Biochemist: The target is a bacterial desulfoferrodoxin ferrous iron-binding domain-containing protein: MPDRRTFLKSSLAAAAAALMGTGSAEAADSSLMGSVIYTAEHPGKWTQKEGSHAPVITVEGGKVKVQTNHPMTEKHFIVRHTLVLADGVVLGSRTFTAKDPEAVSTYELPKGYSGVLLATSFCNLHDFWLTETKI

The starting minibinder is: GEEERRLFRLEAERLQEYFQRFMRVRPDASPSDAEEFIRMMLRLTLGVPSEDIEVRAVRRGGRIYVRIRYRQDGEEYEIELRQ

The two are predicted to dock like this:
């Protein structure tokens, strides 16, 4: 069932439930969505900024690339990426400076890992953005 | 140096703001709920593993206060959050 989503929503609430160990995304508090952390589906006050702020996750052969399509300037840049697995394990993070030419980071998956990947992208001006994917 | 201190202040300021937003949308949250939320935010936004995070929340006078200690890149950080 490669494309079938569970009844869990792709949302901050689902991610929060997974990380808090509640066992059900339906029980998760969805009030955080679009008010604390932002997603392409729920940009809240940052409407029209999803394309430049929601991180893009690409998975190829046991490697994960996280990219935020955003300029990197002294006053306005992507500060950090994180990548977190379904059980709340932090796989890694990358802290950028404004001198980095682009906000791109790469990570190695544990062998045989399948499940949720949560990537965050922190912009110094436009808050934290979350993208979820399932592999 | 100066960039690390500026980044820390920005991140601490963001966590304070996120905590205020959390309490606004979850006014019935317990101190334990606040601890779970803050641990989640530290993992997601800073990439700090659970074993490097210590969070303690207490209710005082009807308000929740949160004390955070975490390690990152060989340094130890402390943040206090107020409702």
């Amino acid at each position: 069932m490669p494309d079938r989503r569970t009844f869990l929503k792709s949302s901050l609430a689902a991610a929060a439930a997974a990380l808090m160990g509640t066992g059900s995304a339906e029980a998760a508090d969805s009030s955080l969505m679009g008010s604390v952390i932002y997603t392409a589906e729920h940009p809240g006050k940052w409407t029209q900024k999803e394309g430049s702020h929601a991180p893009v996750i690409t998975v190829e052969g046991g490697k994960v690339k996280v990219q935020t399509n955003h300029p990197m300037t002294e006053k306005h840049f992507i500060v950090r990426h994180t990548l977190v697995l379904a059980d709340g394990v932090v796989l890694g993070s990358r802290t950028f400076t404004a001198k980095d030419p682009e906000a791109v980071s790469t990570y190695e998956l544990p062998k045989g890992y399948s499940g949720v990947l949560l990537a965050t992208s922190f912009c110094n001006l436009h808050d934290f953005w979350l993208t979820e994917t399932k592999i | 140096g100066e960039e690390e201190r500026r980044l820390f202040r920005l991140e601490a300021e963001r966590l304070q703001e996120y905590f205020q937003r959390f309490m606004r949308v979850r006014p019935d949250a317990s101190p334990s709920d606040a601890e779970e939320f803050i641990r989640m935010m530290l993992r997601l936004t800073l990439g700090v593993p659970s074993e490097d995070i210590e969070v303690r929340a207490v209710r005082r006078g009807g308000r929740i206060y949160v004390r955070i200690r975490y390690r990152q890149d060989g340094e130890e950080y402390e943040i206090e959050l107020r409702q």

All the structures and binding effects we discuss are predicted, not measured.

What does R14W + Q72R do to the binder?

Structural biologist: Predicted affinity increases, making this variant the reference. In the binder's first helix, W14 still lies against target F122 but gives up arginine's salt bridge to target D127. On the second strand, R72 puts a positive charge near target R80. Aromatic packing may outweigh these electrostatic costs, but neither mutation is tested alone.

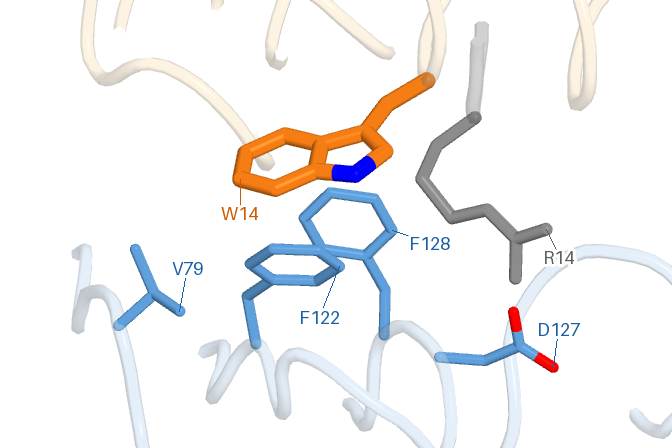
R14W near target V79, F122, D127 and F128, with the old side chain gray, the new one orange and target residues blue. These views use one predicted model apiece and draw its polar contacts as dashes; the text goes by what most predictions agree on, which may be fewer bonds.

Biochemist: What about L46Q, in the second helix?

Structural biologist: It is predicted to bind more weakly. Leucine only grazes target R80, T82 and S93, while glutamine hydrogen-bonds to R80. Perhaps that bond does not repay the cost of taking a polar group out of water.

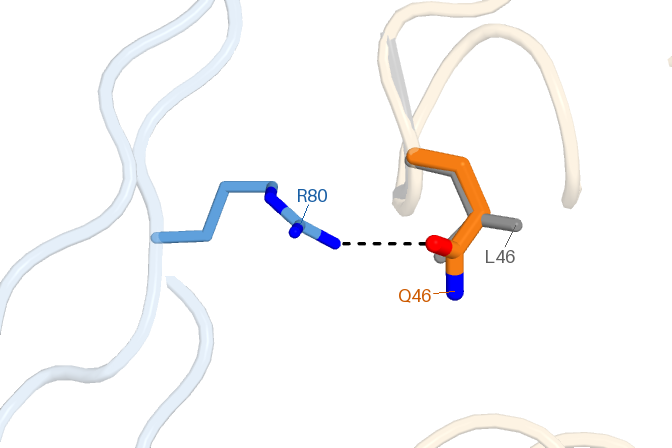
L46Q beside target R80.

Biochemist: And E11D, in the first helix?

Structural biologist: That brings a predicted gain and becomes the reference. Both acids form a salt bridge with target R80, and binder W14 now also rests against target D127. The shorter side chain may seat the helix better.

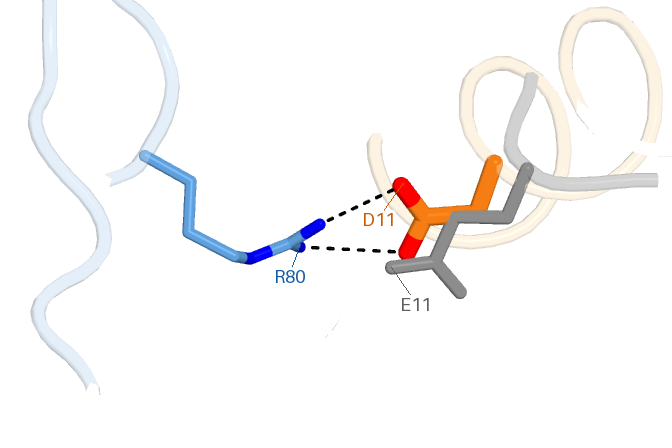
E11D beside target R80.

Biochemist: How does D11P + D33N + F37S fare?

Structural biologist: Predicted affinity decreases sharply. The variant removes the acid paired with target R80, another acid brushing target R4, and the ring against target V36. No reliable binding arrangement emerges, so I cannot describe new contacts or blame one mutation.

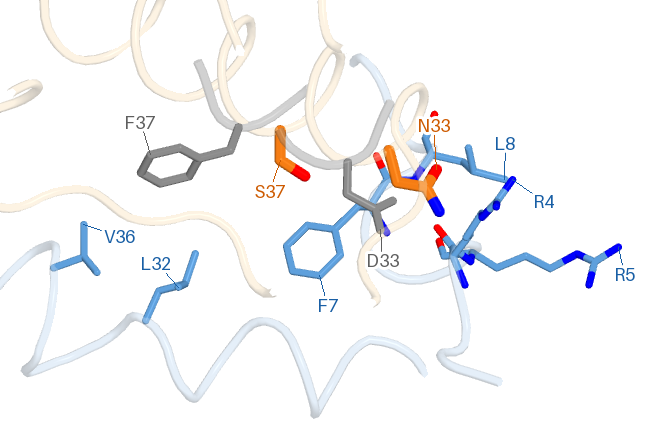
D33N and F37S laid onto the earlier pose, near target R4, L8, L32 and V36.

Biochemist: What happens with G47L, in the loop after the second helix?

Structural biologist: There is a large predicted loss. Glycine scarcely reaches target T82, V90 and S93. Leucine presses against target R80, but the binder shifts, and its L7 and L10 lose packing contacts. This loop may need glycine's small size or backbone freedom.

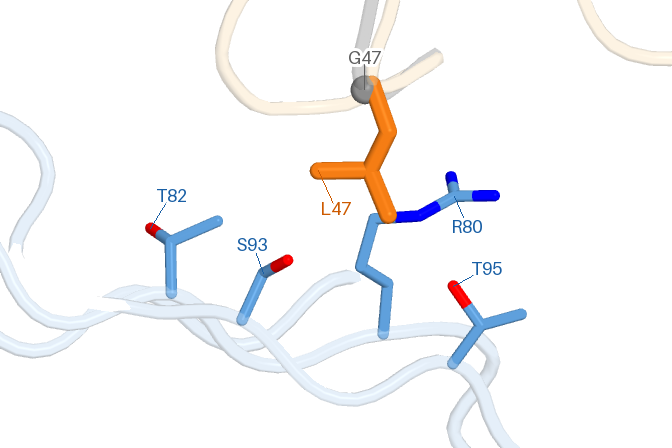
G47L near target R80, T82, S93 and T95, with the old binder laid onto the new pose.

Biochemist: And D11P by itself?

Structural biologist: Predicted affinity decreases, though less than with the triple mutation. The salt bridge to target R80 disappears, the binder moves, and its L10 leaves target V79 and F122. Besides lacking a charge, proline may distort the helix.

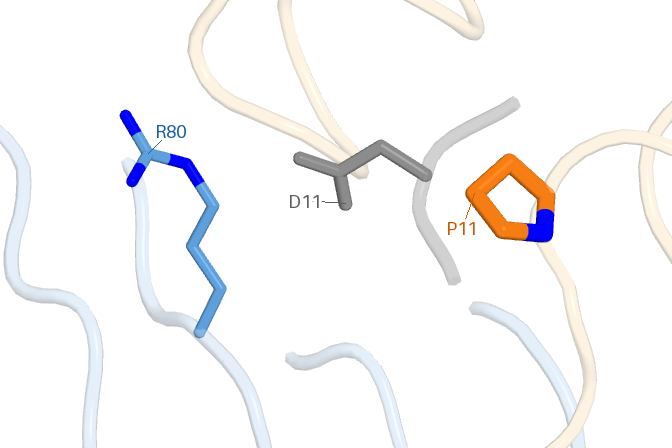
D11P with target R80.

Biochemist: What does V48Y do in the loop?

Structural biologist: The variant is predicted to bind more weakly. Valine skims target V90, and tyrosine merely skims V90 and R80. Binder L46 gains a backbone hydrogen bond to target R80, but binder L7 and L10 lose packing, so the ring seems to disturb more than it adds.

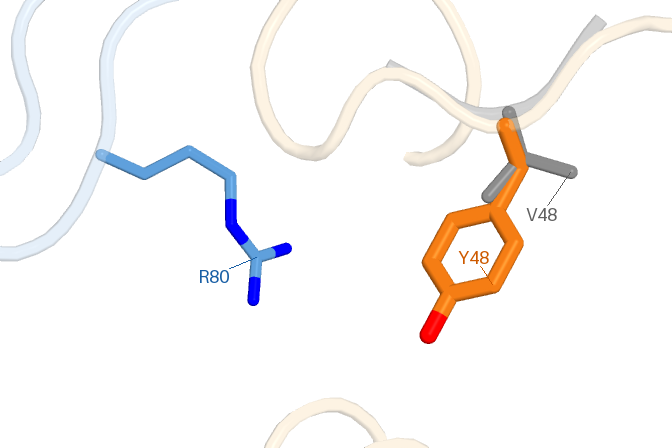
V48Y with target R80.

Biochemist: How about D11G + S30T + E36A?

Structural biologist: The predicted loss is large. G11 cannot pair with target R80, loop position 30 has no lasting contact either way, and second-helix position 36 exchanges packing against target L8 for glancing contact with M20, T22 and A27. The binder also shifts. Losing the salt bridge plausibly contributes, though the effects cannot be separated.

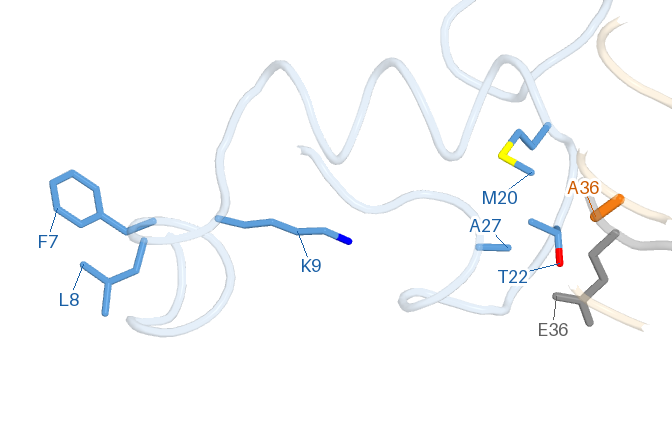
E36A among target L8, M20, T22 and A27.

Biochemist: What if L46Q is made now that the reference carries D11?

Structural biologist: It is predicted to bind much more weakly. This time glutamine makes no hydrogen bond to target R80, only brushing it and F122, while binder W14, R21 and R43 lose packing contacts. Leucine is favored in both backgrounds despite touching little, perhaps because it supports the binder's own fold.

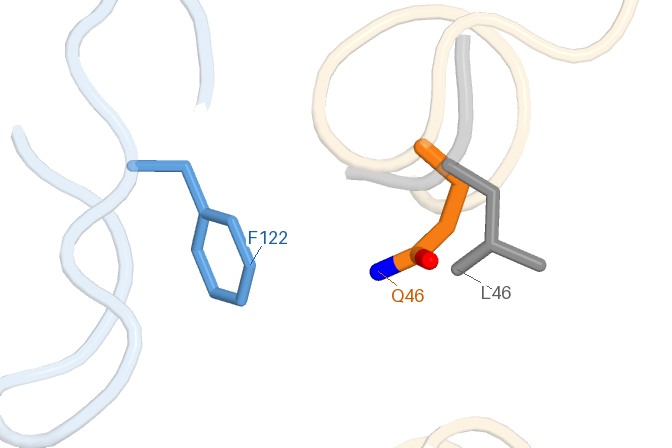
L46Q near target F122, with the old binder laid onto the new pose.

Biochemist: And D33M + G47V?

Structural biologist: Predicted affinity decreases greatly. In the second helix, M33 settles against target E26 and A27, where aspartate only grazed R4, but V47 holds no contact. The binder shifts and loses L7 and L10 packing, as with G47L, which makes replacing the glycine a suspect.

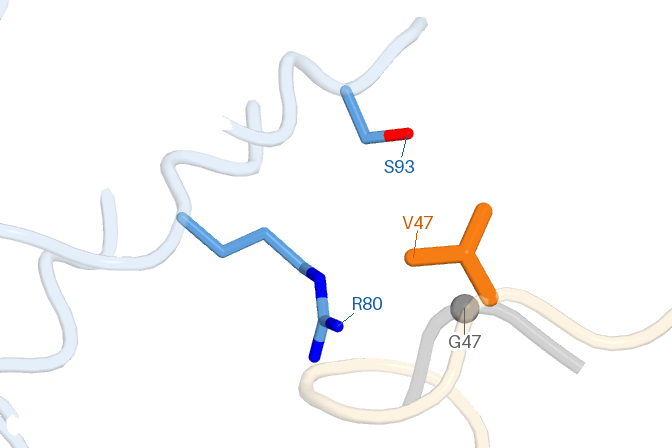
G47V near target R80 and S93, with the old binder laid onto the new pose.

Biochemist: What comes of D11E + P49I?

Structural biologist: A large predicted loss. E11 keeps the salt bridge to target R80, but binder L10 and W14 lose packing contacts, and I49 lacks proline's faint touch on target V90. This fits the earlier preference for aspartate, although removing proline could also loosen the loop.

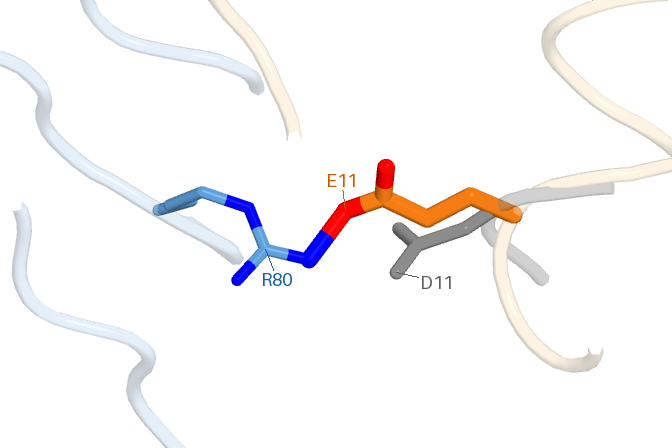
D11E beside target R80.

Biochemist: And W14H + D28M + V48W?

Structural biologist: That variant is predicted to bind far more weakly. Histidine stays against target F122 but loses tryptophan's contact with D127. In the loops, position 28 still has no stable partner, and position 48 still just skims target V90. These small differences do not explain so large a drop.

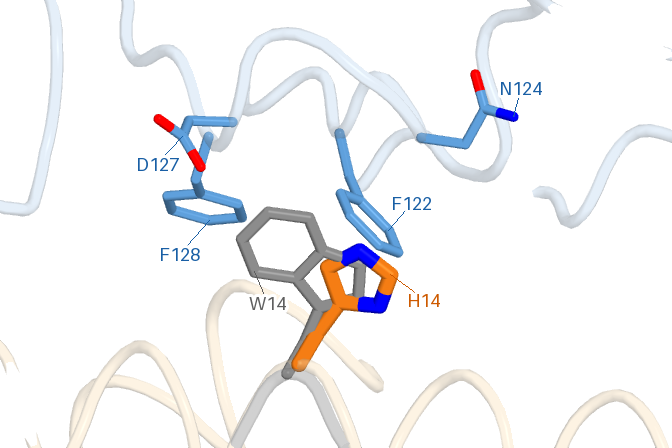
W14H near target F122, N124, D127 and F128.

Biochemist: What about Y18G + S30W + R43W?

Structural biologist: Predicted affinity decreases steeply. Removing the first helix's Y18 sacrifices packing against target V36 and F128 and a hydrogen bond to the F128 backbone. W30 reaches target R4, and W43 spreads from target V90 onto R80, T82 and S93, but the binder moves and its D11 salt bridge breaks. The added contacts apparently cannot replace those lost.

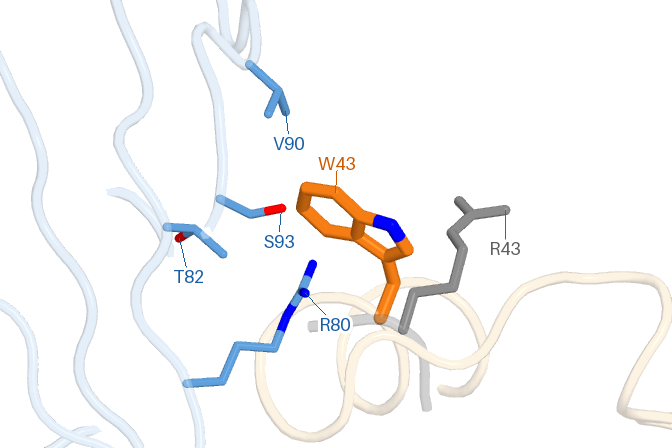
R43W near target R80, T82, V90 and S93, with the old binder laid onto the new pose.

Biochemist: How does L44K, in the second helix, do?

Structural biologist: It gives a large predicted loss. The backbone hydrogen bonds to target T82 and T120 survive, but where leucine rests against target L12 and T120, lysine lies among L19, V84 and F128. Placing a charge in such hydrophobic surroundings is probably costly.

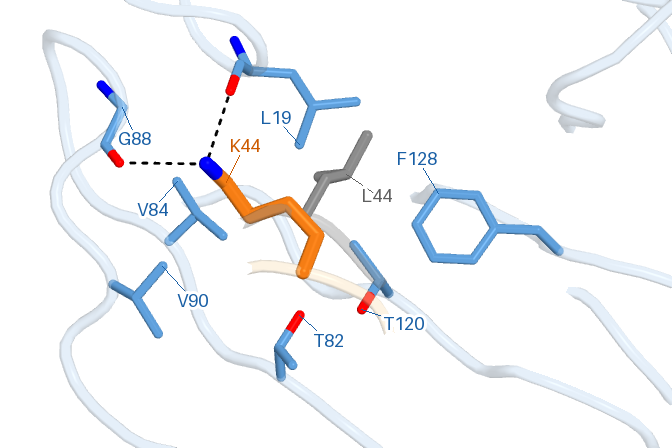
L44K among target L19, T82, V84, T120 and F128.

Biochemist: And R43F, next door?

Structural biologist: Predicted affinity is essentially unchanged, so the reference keeps arginine. Phenylalanine preserves the packing against target V90 and adds a backbone hydrogen bond to target R80 as the binder shifts. A charge seems dispensable here.

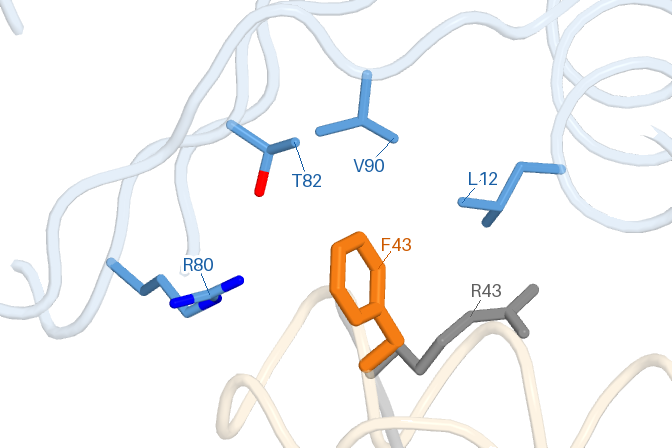
R43F near target L12, R80, T82 and V90, with the old binder laid onto the new pose.

Biochemist: What does W14K + E36A + S50E do?

Structural biologist: It is predicted to bind more tightly and becomes the reference. K14 keeps contact with target F122, adds F128 and restores the salt bridge to D127. Position 36 moves from target L8 to M20, while loop position 50 remains without a lasting partner. Binder L44 also gains target L118, though binder L7 and L10 lose some packing. Lysine's hydrocarbon stem and charged tip plausibly suit aromatic rings beside an acid, but no single mutation can take the credit.

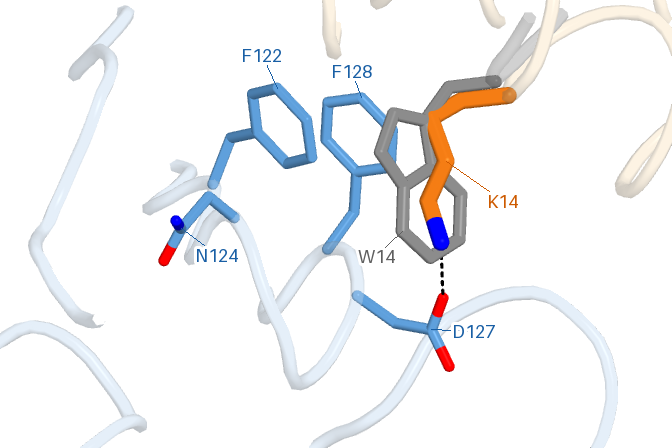
W14K near target F122, N124, D127 and F128.

Biochemist: And S32R, in the second helix?

Structural biologist: There is no clear predicted change, and the reference stands. Neither side chain holds a target contact, and binder R21 loses its packing against target V36 without evident cost.

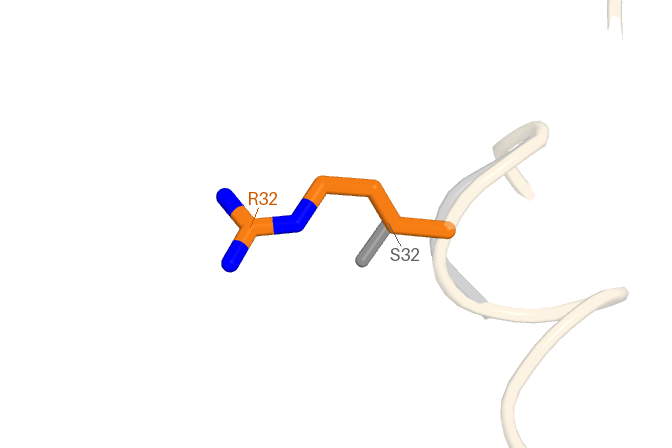
S32R, with no target residue close enough to draw.

Biochemist: Which design is best overall?

Structural biologist: The one carrying E11D + R14K + E36A + S50E + Q72R, predicted to bind far more tightly than the start, with a confidently modelled interface: GEEERRLFRLDAEKLQEYFQRFMRVRPDASPSDAEAFIRMMLRLTLGVPEEDIEVRAVRRGGRIYVRIRYRRDGEEYEIELRQ

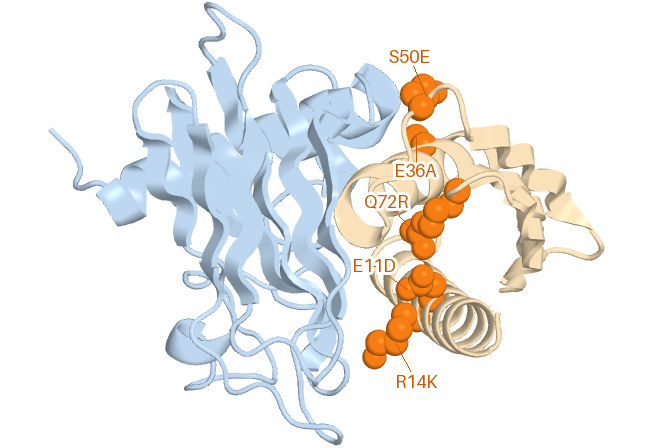
The final complex, with the target pale blue, the binder pale orange and side chains that differ from the start as orange spheres.

Biochemist: So what does this target want from a binder?

Structural biologist: The predictions favor two helices with different jobs. The first combines charge pairing with packing. It needs a short acid at position 11 for target R80, and its L10 covers target F122. Binder K14 and Y18 both reach target F128 and D127, while binder R21 engages target V36, Y38 and D127. Charge alone may not explain position 14, since a tryptophan variant also beats the arginine-bearing start.

The second helix supplies mostly nonpolar surface. Its A36, F37, M40 and M41 cover target L19, M20, V36 and I37. Binder L44 sits among target L19, V84, L118 and T120, with backbone hydrogen bonds to T82 and T120. Position 43 accepts arginine or phenylalanine against target V90.

The predictions also favor keeping binder L46, G47 and V48, however little they touch. They argue against lysine at 44, glutamine at 46, losing the acid at 11, and extra bulk at 47 or 48, even when the replacement makes a new contact.